The target was a DUF3240 domain-containing protein from Sterolibacteriaceae.

Target sequence: MRPDSDACLKLILPRALEEQVVEFLLHRPQLAGAFVACAVDGHGSSRFMVSAGEEVRGRTERVKIEILTREDMARELVQELRALLPDTNVSYWITAVLAAGSFS

Starting nanobody (VHH), numbered sequentially along the chain: DVQLVESGGGLVQPGGSLRLSCAASGDIRIIFEMGWYRQAPGKQRELVATIFPSGLTNYADSVKGRFTISRDNAKNTVYLQMNSLRPEDTAVYYCNAELLLRSGKYLDYWGQGTLVTVSS

Folding the sequences together gives this model.
Amino acid sequence: MRPDSDACLKLILPRALEEQVVEFLLHRPQLAGAFVACAVDGHGSSRFMVSAGEEVRGRTERVKIEILTREDMARELVQELRALLPDTNVSYWITAVLAAGSFS
Amino acid sequence: DVQLVESGGGLVQPGGSLRLSCAASGDIRIIFEMGWYRQAPGKQRELVATIFPSGLTNYADSVKGRFTISRDNAKNTVYLQMNSLRPEDTAVYYCNAELLLRSGKYLDYWGQGTLVTVSS
Repeated sequence: MRPDSDACLKLILPRALEEQVVEFLLHRPQLAGAFVACAVDGHGSSRFMVSAGEEVRGRTERVKIEILTREDMARELVQELRALLPDTNVSYWITAVLAAGSFS
Repeated sequence: DVQLVESGGGLVQPGGSLRLSCAASGDIRIIFEMGWYRQAPGKQRELVATIFPSGLTNYADSVKGRFTISRDNAKNTVYLQMNSLRPEDTAVYYCNAELLLRSGKYLDYWGQGTLVTVSS
């Protein structure tokens, strides 16, 4: 975790892309300090949360990745991920973080 | 097959200026962060300045306000404008690039280095 983290980048991506995105983030430690991943189901808008095929089933095999970092670095990561994964079903949003830390 | 071609080093008086250039070529899909590091005799290699594709920059404290990094993404080239040079800036300056090759391999690639000497 970066000590100056003030933002959280949240990514929703197909499970098939998880390994590629995790490898990418591990190669960018200066931008992506600590991150976590969890399996999730996508609902709502078809283009934001689900692909067309997944929309028919009503559930999705998705992974949410949360990256705690600085806002400018989160925005840089989004640009780099767009270049890495053009035309893929990846959604994101960035939220402000009021405080972040570690007990160790 | 990747190549980083550095230029612009040399001998300069204190207070003078130099501009370093580094061009990347080869079977490169994406160039991420590019930048400059330096190594003085008997010291460890240290960060000078880096720049991301977006234009986001990072500078060592010792060079802030004197050095400016820029990049031309269309030419895969990074520049370091070094102003108000001091004898302690004397070092071999190395270009660095974080790359994704068309093969899919990630690569942290380094140039051969260019000598900058600031004589007092």

All structures and effects here were computed, and none was confirmed by experiment.

Trial 1 made the swap S54T in the binder's CDR2, and the modelled interaction got much weaker. S54 had hydrogen-bonded to the target's helical E76 through both backbone and side chain. Threonine keeps the hydroxyl but adds a methyl near the backbone, which may have disturbed that geometry. The variant could not be placed reliably, so the starting design remained the incumbent, the best so far.

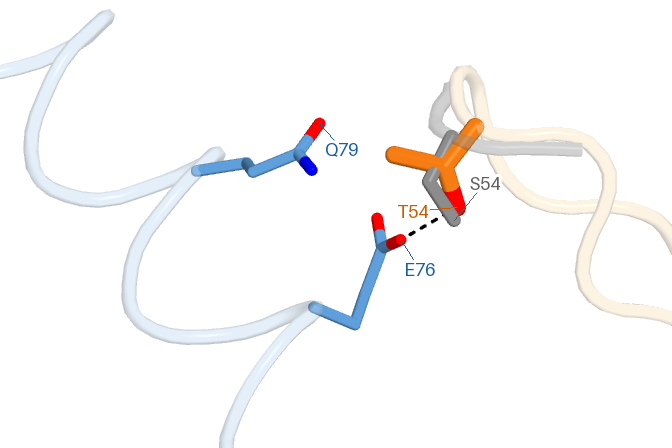
S54T near target E76 and Q79, with the old side chain gray, the new one orange and target residues blue. Each close-up shows one of several predicted models, with close polar atoms joined by dashes; the text goes by what most predictions agree on, which may be fewer bonds.

Trial 2 tried S54D, with a strongly negative predicted effect. Aspartate put a negative charge where serine could donate a hydrogen bond to the target's acidic E76, and no dependable pose emerged. Repulsion was plausible, though the neutral threonine had also fared badly, suggesting that shape mattered too.

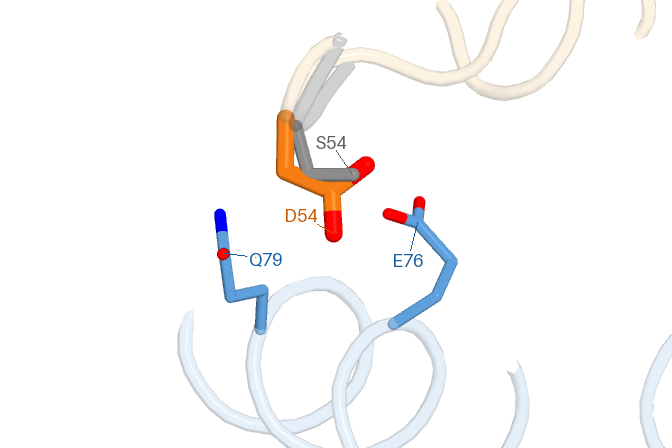
S54D overlaid on the incumbent's pose, near target E76 and Q79.

In trial 3, F32W+F52R left the modelled interaction far weaker. The binder's F32, in CDR1, had rested against target F24, R28 and E80, while F52, in CDR2, lay against L31 and E76. One ring grew and the other gave way to a charged chain. Either could have cost the binder its defined position on the target.

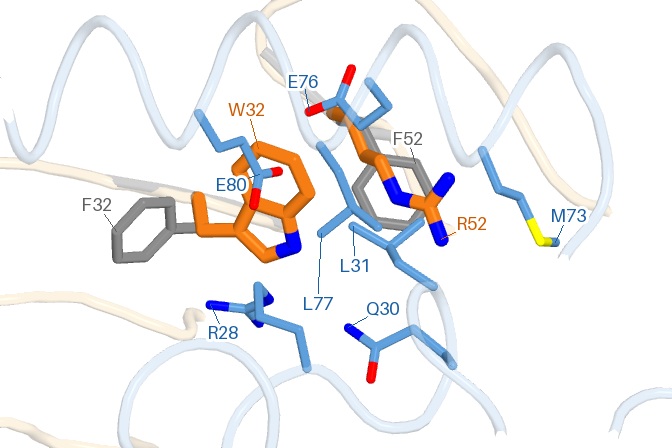
F32W+F52R overlaid on the incumbent's pose, near target R28, L31, E76 and E80.

Trial 4 introduced E98Q in CDR3, and the predicted effect was sharply negative. The binder's E98 had formed a salt bridge with R28, in a target loop. Glutamine is nearly the same shape but uncharged, so the loss of a credible pose pointed to a need for negative charge near that arginine.

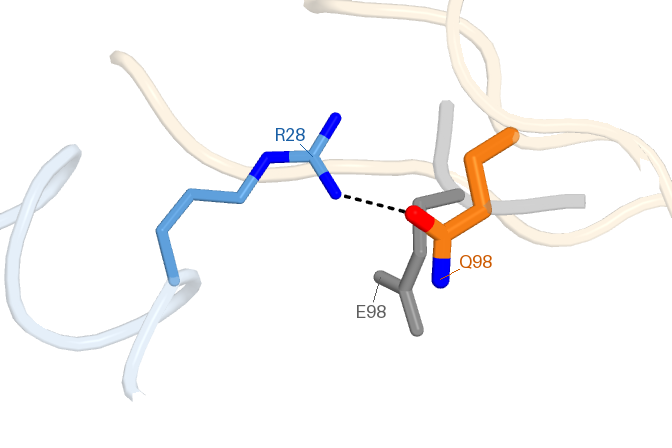
E98Q beside target R28.

With I30L+Y106R in trial 5, the modelled interaction weakened greatly. The binder's I30, in CDR1, had touched target A83, and Y106, in CDR3, had covered E23, F24 and H27 along a helix. Losing the aromatic ring looked more drastic than moving an aliphatic branch, but the swaps came together and the uncertain pose could not separate them.

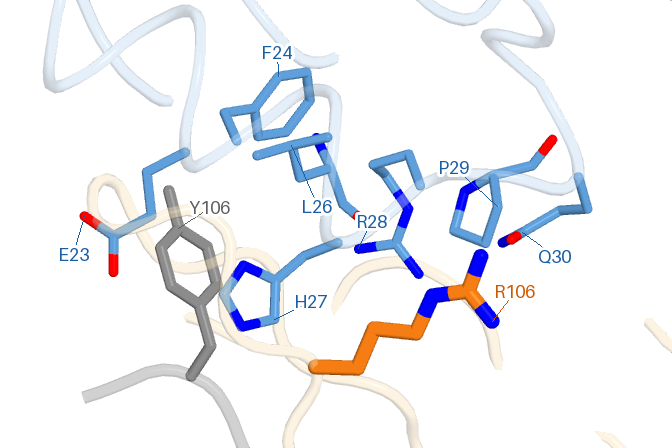
Y106R overlaid on the incumbent's pose, near target E23, F24 and H27.

Trial 6 combined F52I+P53R in CDR2, for a large negative predicted effect. Isoleucine offered the target's L31 a smaller, branched surface in place of a flat ring. Arginine replaced a proline that had only grazed target E76 and E80. It might have paired with those acids, but no reliable complex appeared.

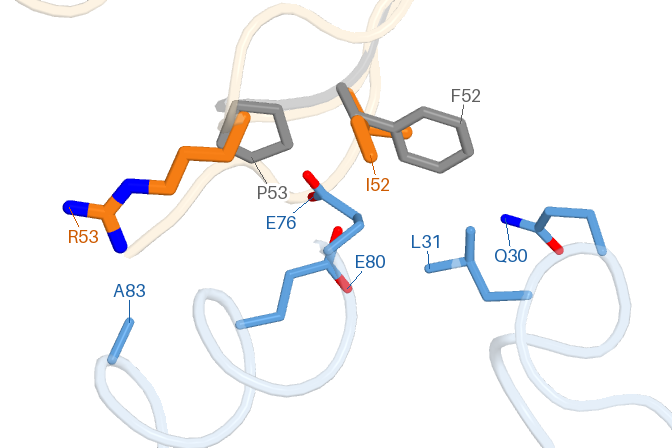
F52I+P53R overlaid on the incumbent's pose, near target L31, E76 and E80.

Y106N, in trial 7, made the modelled interaction much weaker. Asparagine is short and polar, and probably could not span target E23, F24 and H27 as tyrosine had. This time a change at binder position 106 was enough by itself to leave the placement in doubt.

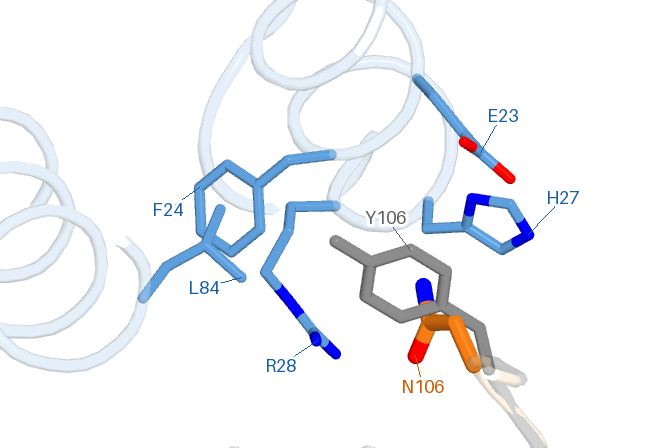
Y106N overlaid on the incumbent's pose, near target E23, F24 and H27.

Trial 8 paired F32R+L56K, and the predicted effect was heavily negative. Both put positive charge in place of hydrophobic packing: binder F32 against target F24, R28 and E80, and CDR2's L56 against target D72. The nearby acids might have welcomed those charges, yet no convincing arrangement was found.

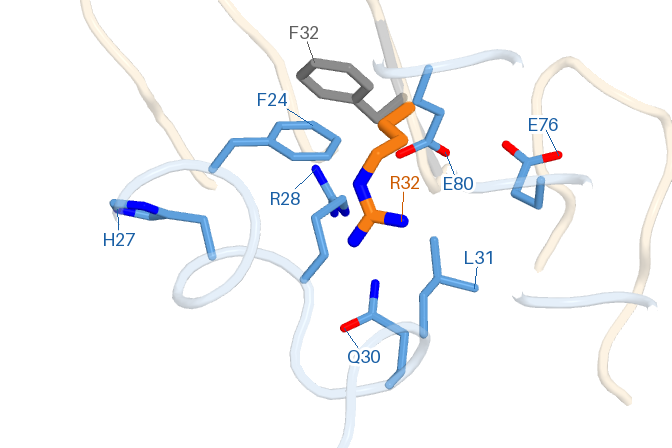
F32R overlaid on the incumbent's pose, near target F24, R28 and E80.

Trial 9 made the CDR1 swap R29V, and the modelled interaction became far weaker. The binder's R29 had hydrogen-bonded to the backbone of target L84, near the end of a helix, where exposed carbonyls typically suit arginine. Valine has neither the reach nor a side-chain donor, which may explain why the pose became unreliable.

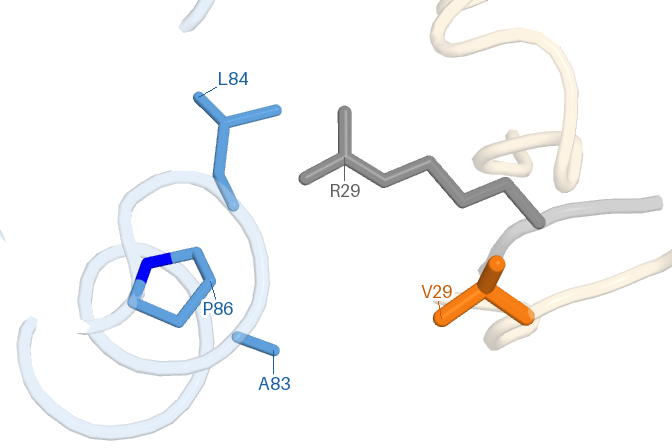
R29V near target A83, L84 and P86.

Trial 10 tested F32R alone, and its predicted effect was strongly negative. Arginine removed the ring that had met target F24 and brought like charge toward target R28, both plausible reasons for the unresolved pose. This swap could therefore have accounted for trial 8 without any help from L56K.

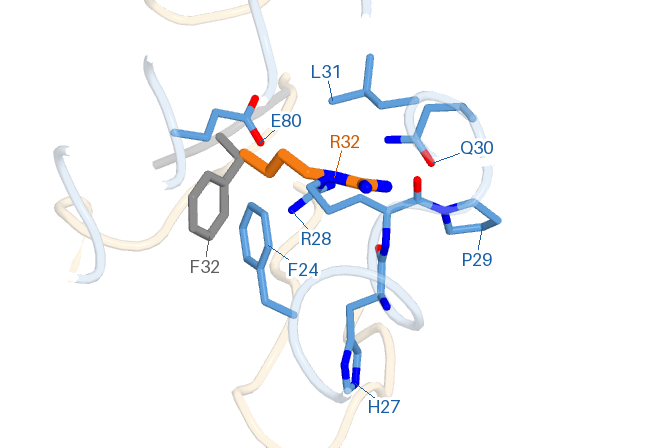
F32R overlaid on the incumbent's pose, near target F24, R28, L31 and E80.

The modelled interaction was much weaker with F52K+S54N in trial 11. Lysine took away the ring against target L31, while asparagine changed the size and geometry of the group bonded to target E76. With no trustworthy placement, the damage could not be assigned to either.

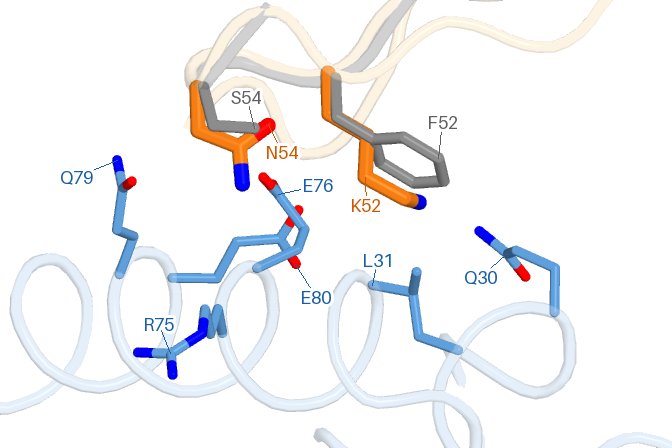
F52K+S54N overlaid on the incumbent's pose, near target L31, E76 and Q79.

Trial 12 tried P53N, and the predicted effect was positive. Proline had lightly touched target E76 and E80, and asparagine only brushed E76, so direct contacts did not explain the gain. Elsewhere, the salt bridge to target R28 passed from the binder's E98 to E33 in CDR1. Removing proline's backbone constraint may have let the binder settle differently. This design became the incumbent, and N53 was carried forward.

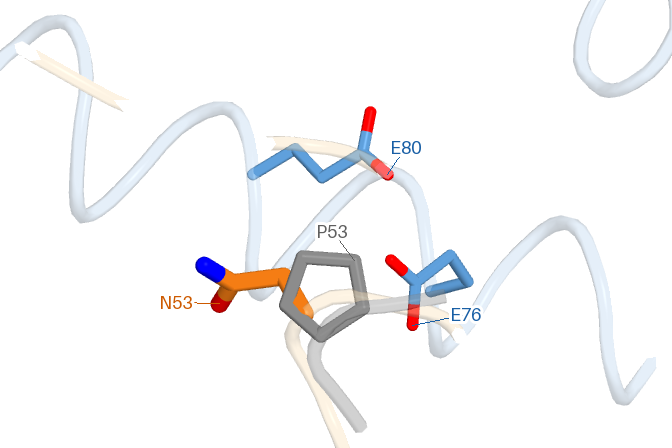
P53N near target E76 and E80.

In trial 13, F52L weakened the modelled interaction drastically. In the new incumbent, the binder's F52 lay against target L31, M73 and E76. Leucine preserved the hydrophobic character but gave no dependable pose, suggesting that the ring's breadth or flatness mattered. That also fitted the earlier paired swaps at this position.

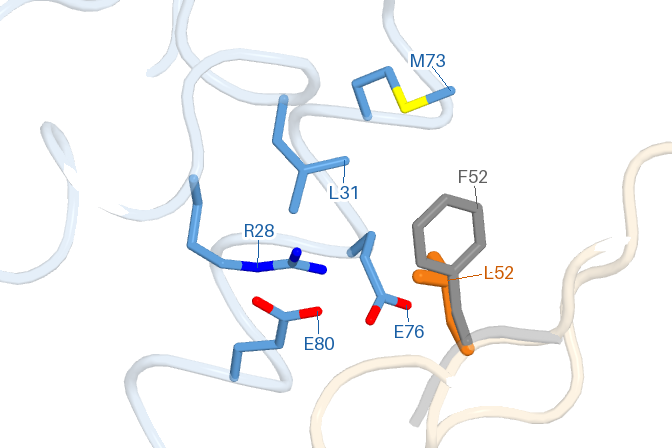
F52L overlaid on the incumbent's pose, near target L31, M73 and E76.

Y106H followed in trial 14, with a large negative predicted effect. Histidine kept an aromatic ring facing target E23, F24 and H27, but a smaller, more polar one, and the binder's position became uncertain. Taken with the asparagine result, this suggested that the patch needed tyrosine's broad surface.

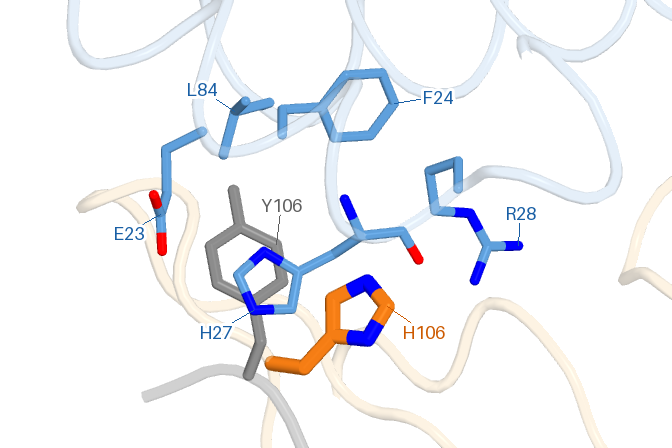
Y106H near target E23, F24 and H27.

Trial 15 joined R29F+Y106R, and the modelled interaction got far weaker. Phenylalanine could not supply arginine's hydrogen bond to the target's L84 backbone, and the new arginine removed the ring over target F24 and H27. No reliable pose resulted. Both positions had already proved sensitive to single swaps, so either might have been responsible.

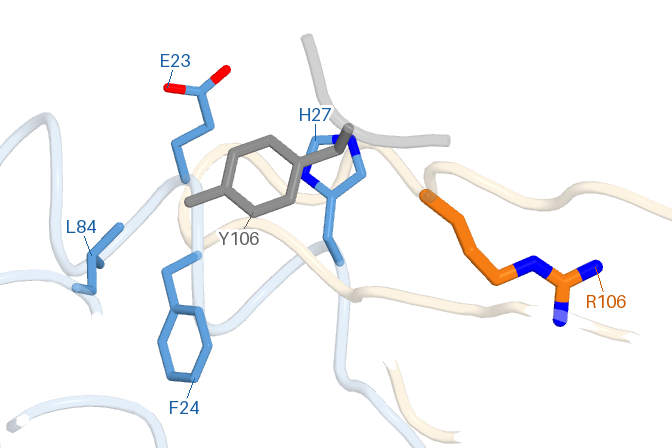
Y106R overlaid on the incumbent's pose, near target E23, F24, H27 and L84.

For F32D+F52K in trial 16, the predicted effect was severely negative. Charged groups replaced the rings against target F24 and L31. Aspartate could in principle have paired with target R28, and lysine with E76, but the absence of a credible complex suggested that charge matching was no substitute for that packing.

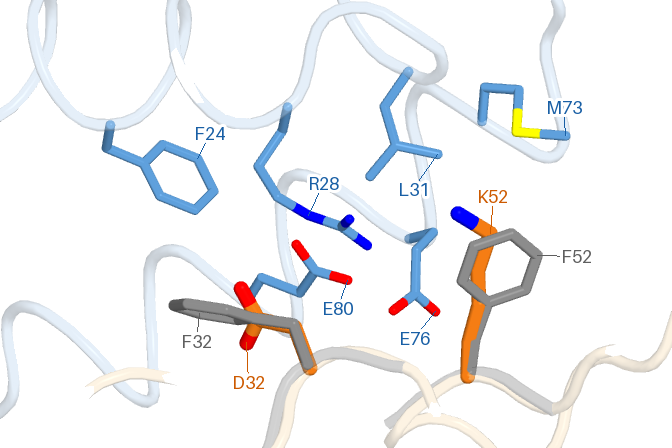
F32D+F52K overlaid on the incumbent's pose, near target F24, R28, L31 and E76.

Trial 17 brought R29I+S54Y, under which the modelled interaction weakened a great deal. Isoleucine, like valine, had no side-chain donor for the target's L84 backbone. Tyrosine had a hydroxyl, but held it much farther out than the serine bonded to target E76. The placement was doubtful, and neither swap could be singled out.

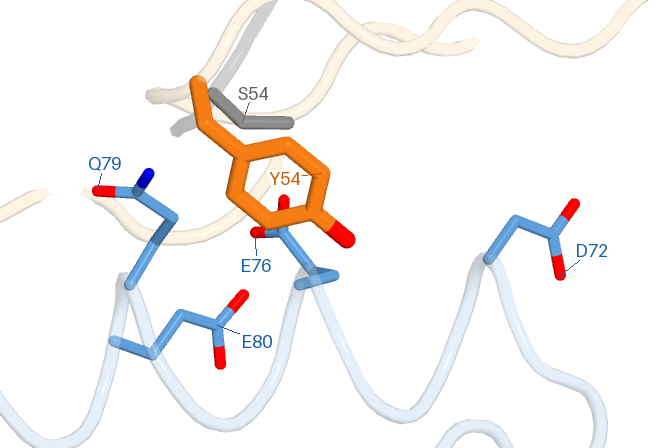
S54Y overlaid on the incumbent's pose, near target D72, E76, Q79 and E80.

Trial 18 made E98D+L100Y in CDR3, and the modelled interaction got stronger. The incumbent's E98 had only skimmed target H27 and R28, whereas the shorter D98 hydrogen-bonded to H27 and formed a salt bridge with R28. Unlike glutamine, it kept the charge. Y100 lay against target L84, which leucine had scarcely reached, and the binder's R29 gained a hydrogen bond to the A83 backbone. Either swap or both could have driven the gain, and both joined the incumbent.

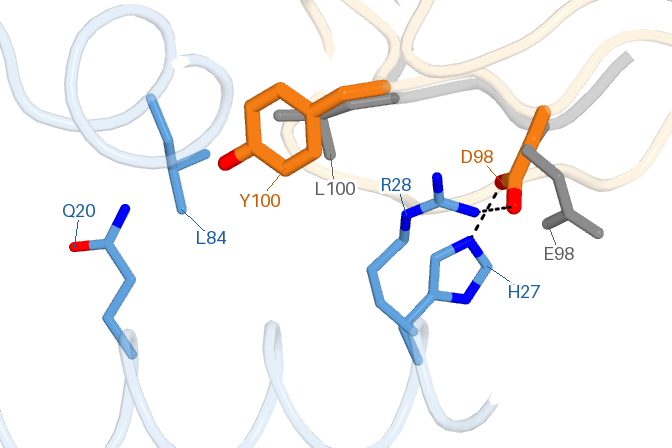
E98D+L100Y near target H27, R28 and L84.

In trial 19, N53L+L56M had a positive predicted effect. By then the binder's N53 made a backbone hydrogen bond to target E76. Leucine kept that bond and added packing against E80, while M56 retained the contact with target D72 and also reached E76. Glutamate has a nonpolar stem beneath its charge, which may be why hydrophobic side chains suited this acidic helix. The separate contributions were unknown, and both swaps were kept.

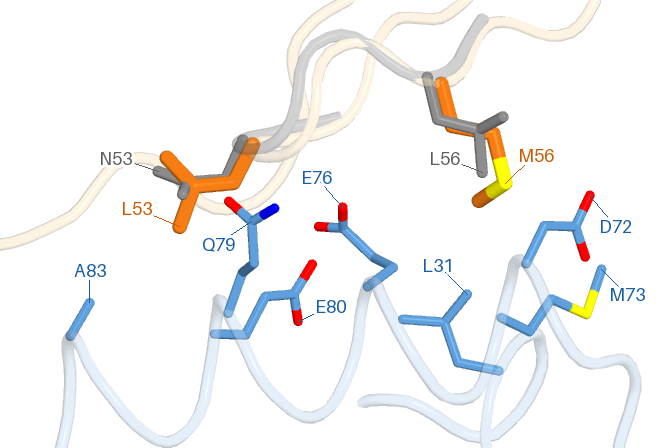
N53L+L56M near target D72, E76 and E80.

That design was the best overall. It differed from the start by P53L+L56M+E98D+L100Y, with a much stronger modelled interaction and a confidently predicted interface.

Final sequence: DVQLVESGGGLVQPGGSLRLSCAASGDIRIIFEMGWYRQAPGKQRELVATIFLSGMTNYADSVKGRFTISRDNAKNTVYLQMNSLRPEDTAVYYCNADLYLRSGKYLDYWGQGTLVTVSS

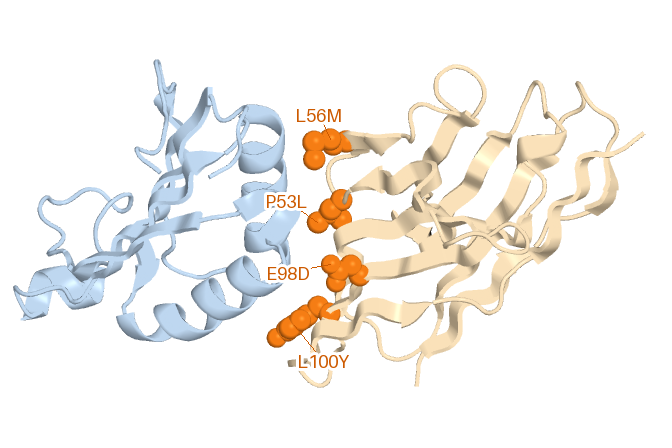
The final complex, with the target pale blue, the binder pale orange and side chains that differ from the start as orange spheres.

The predictions favored a binder with broad aromatic rings in place: F32 against target F24 and E80, F52 against L31 and E76, and Y106 across E23, F24 and H27. They also favored the binder's R29 bonding to the target backbone at A83 and L84, the small S54 bonding to E76, and the acids E33 and D98 facing R28. Gains came around that core, from replacing the binder's P53 and from paired swaps that shortened the acid at 98 and extended packing through Y100 on target L84 and through L53 and M56 along the acidic helix.

The changes to avoid, on these predictions, were shrinking the core rings or trading them for charges, making binder position 29 hydrophobic, neutralizing 98, and enlarging or charging 54. Even swaps as mild as S54T and F52L greatly weakened the modelled interaction.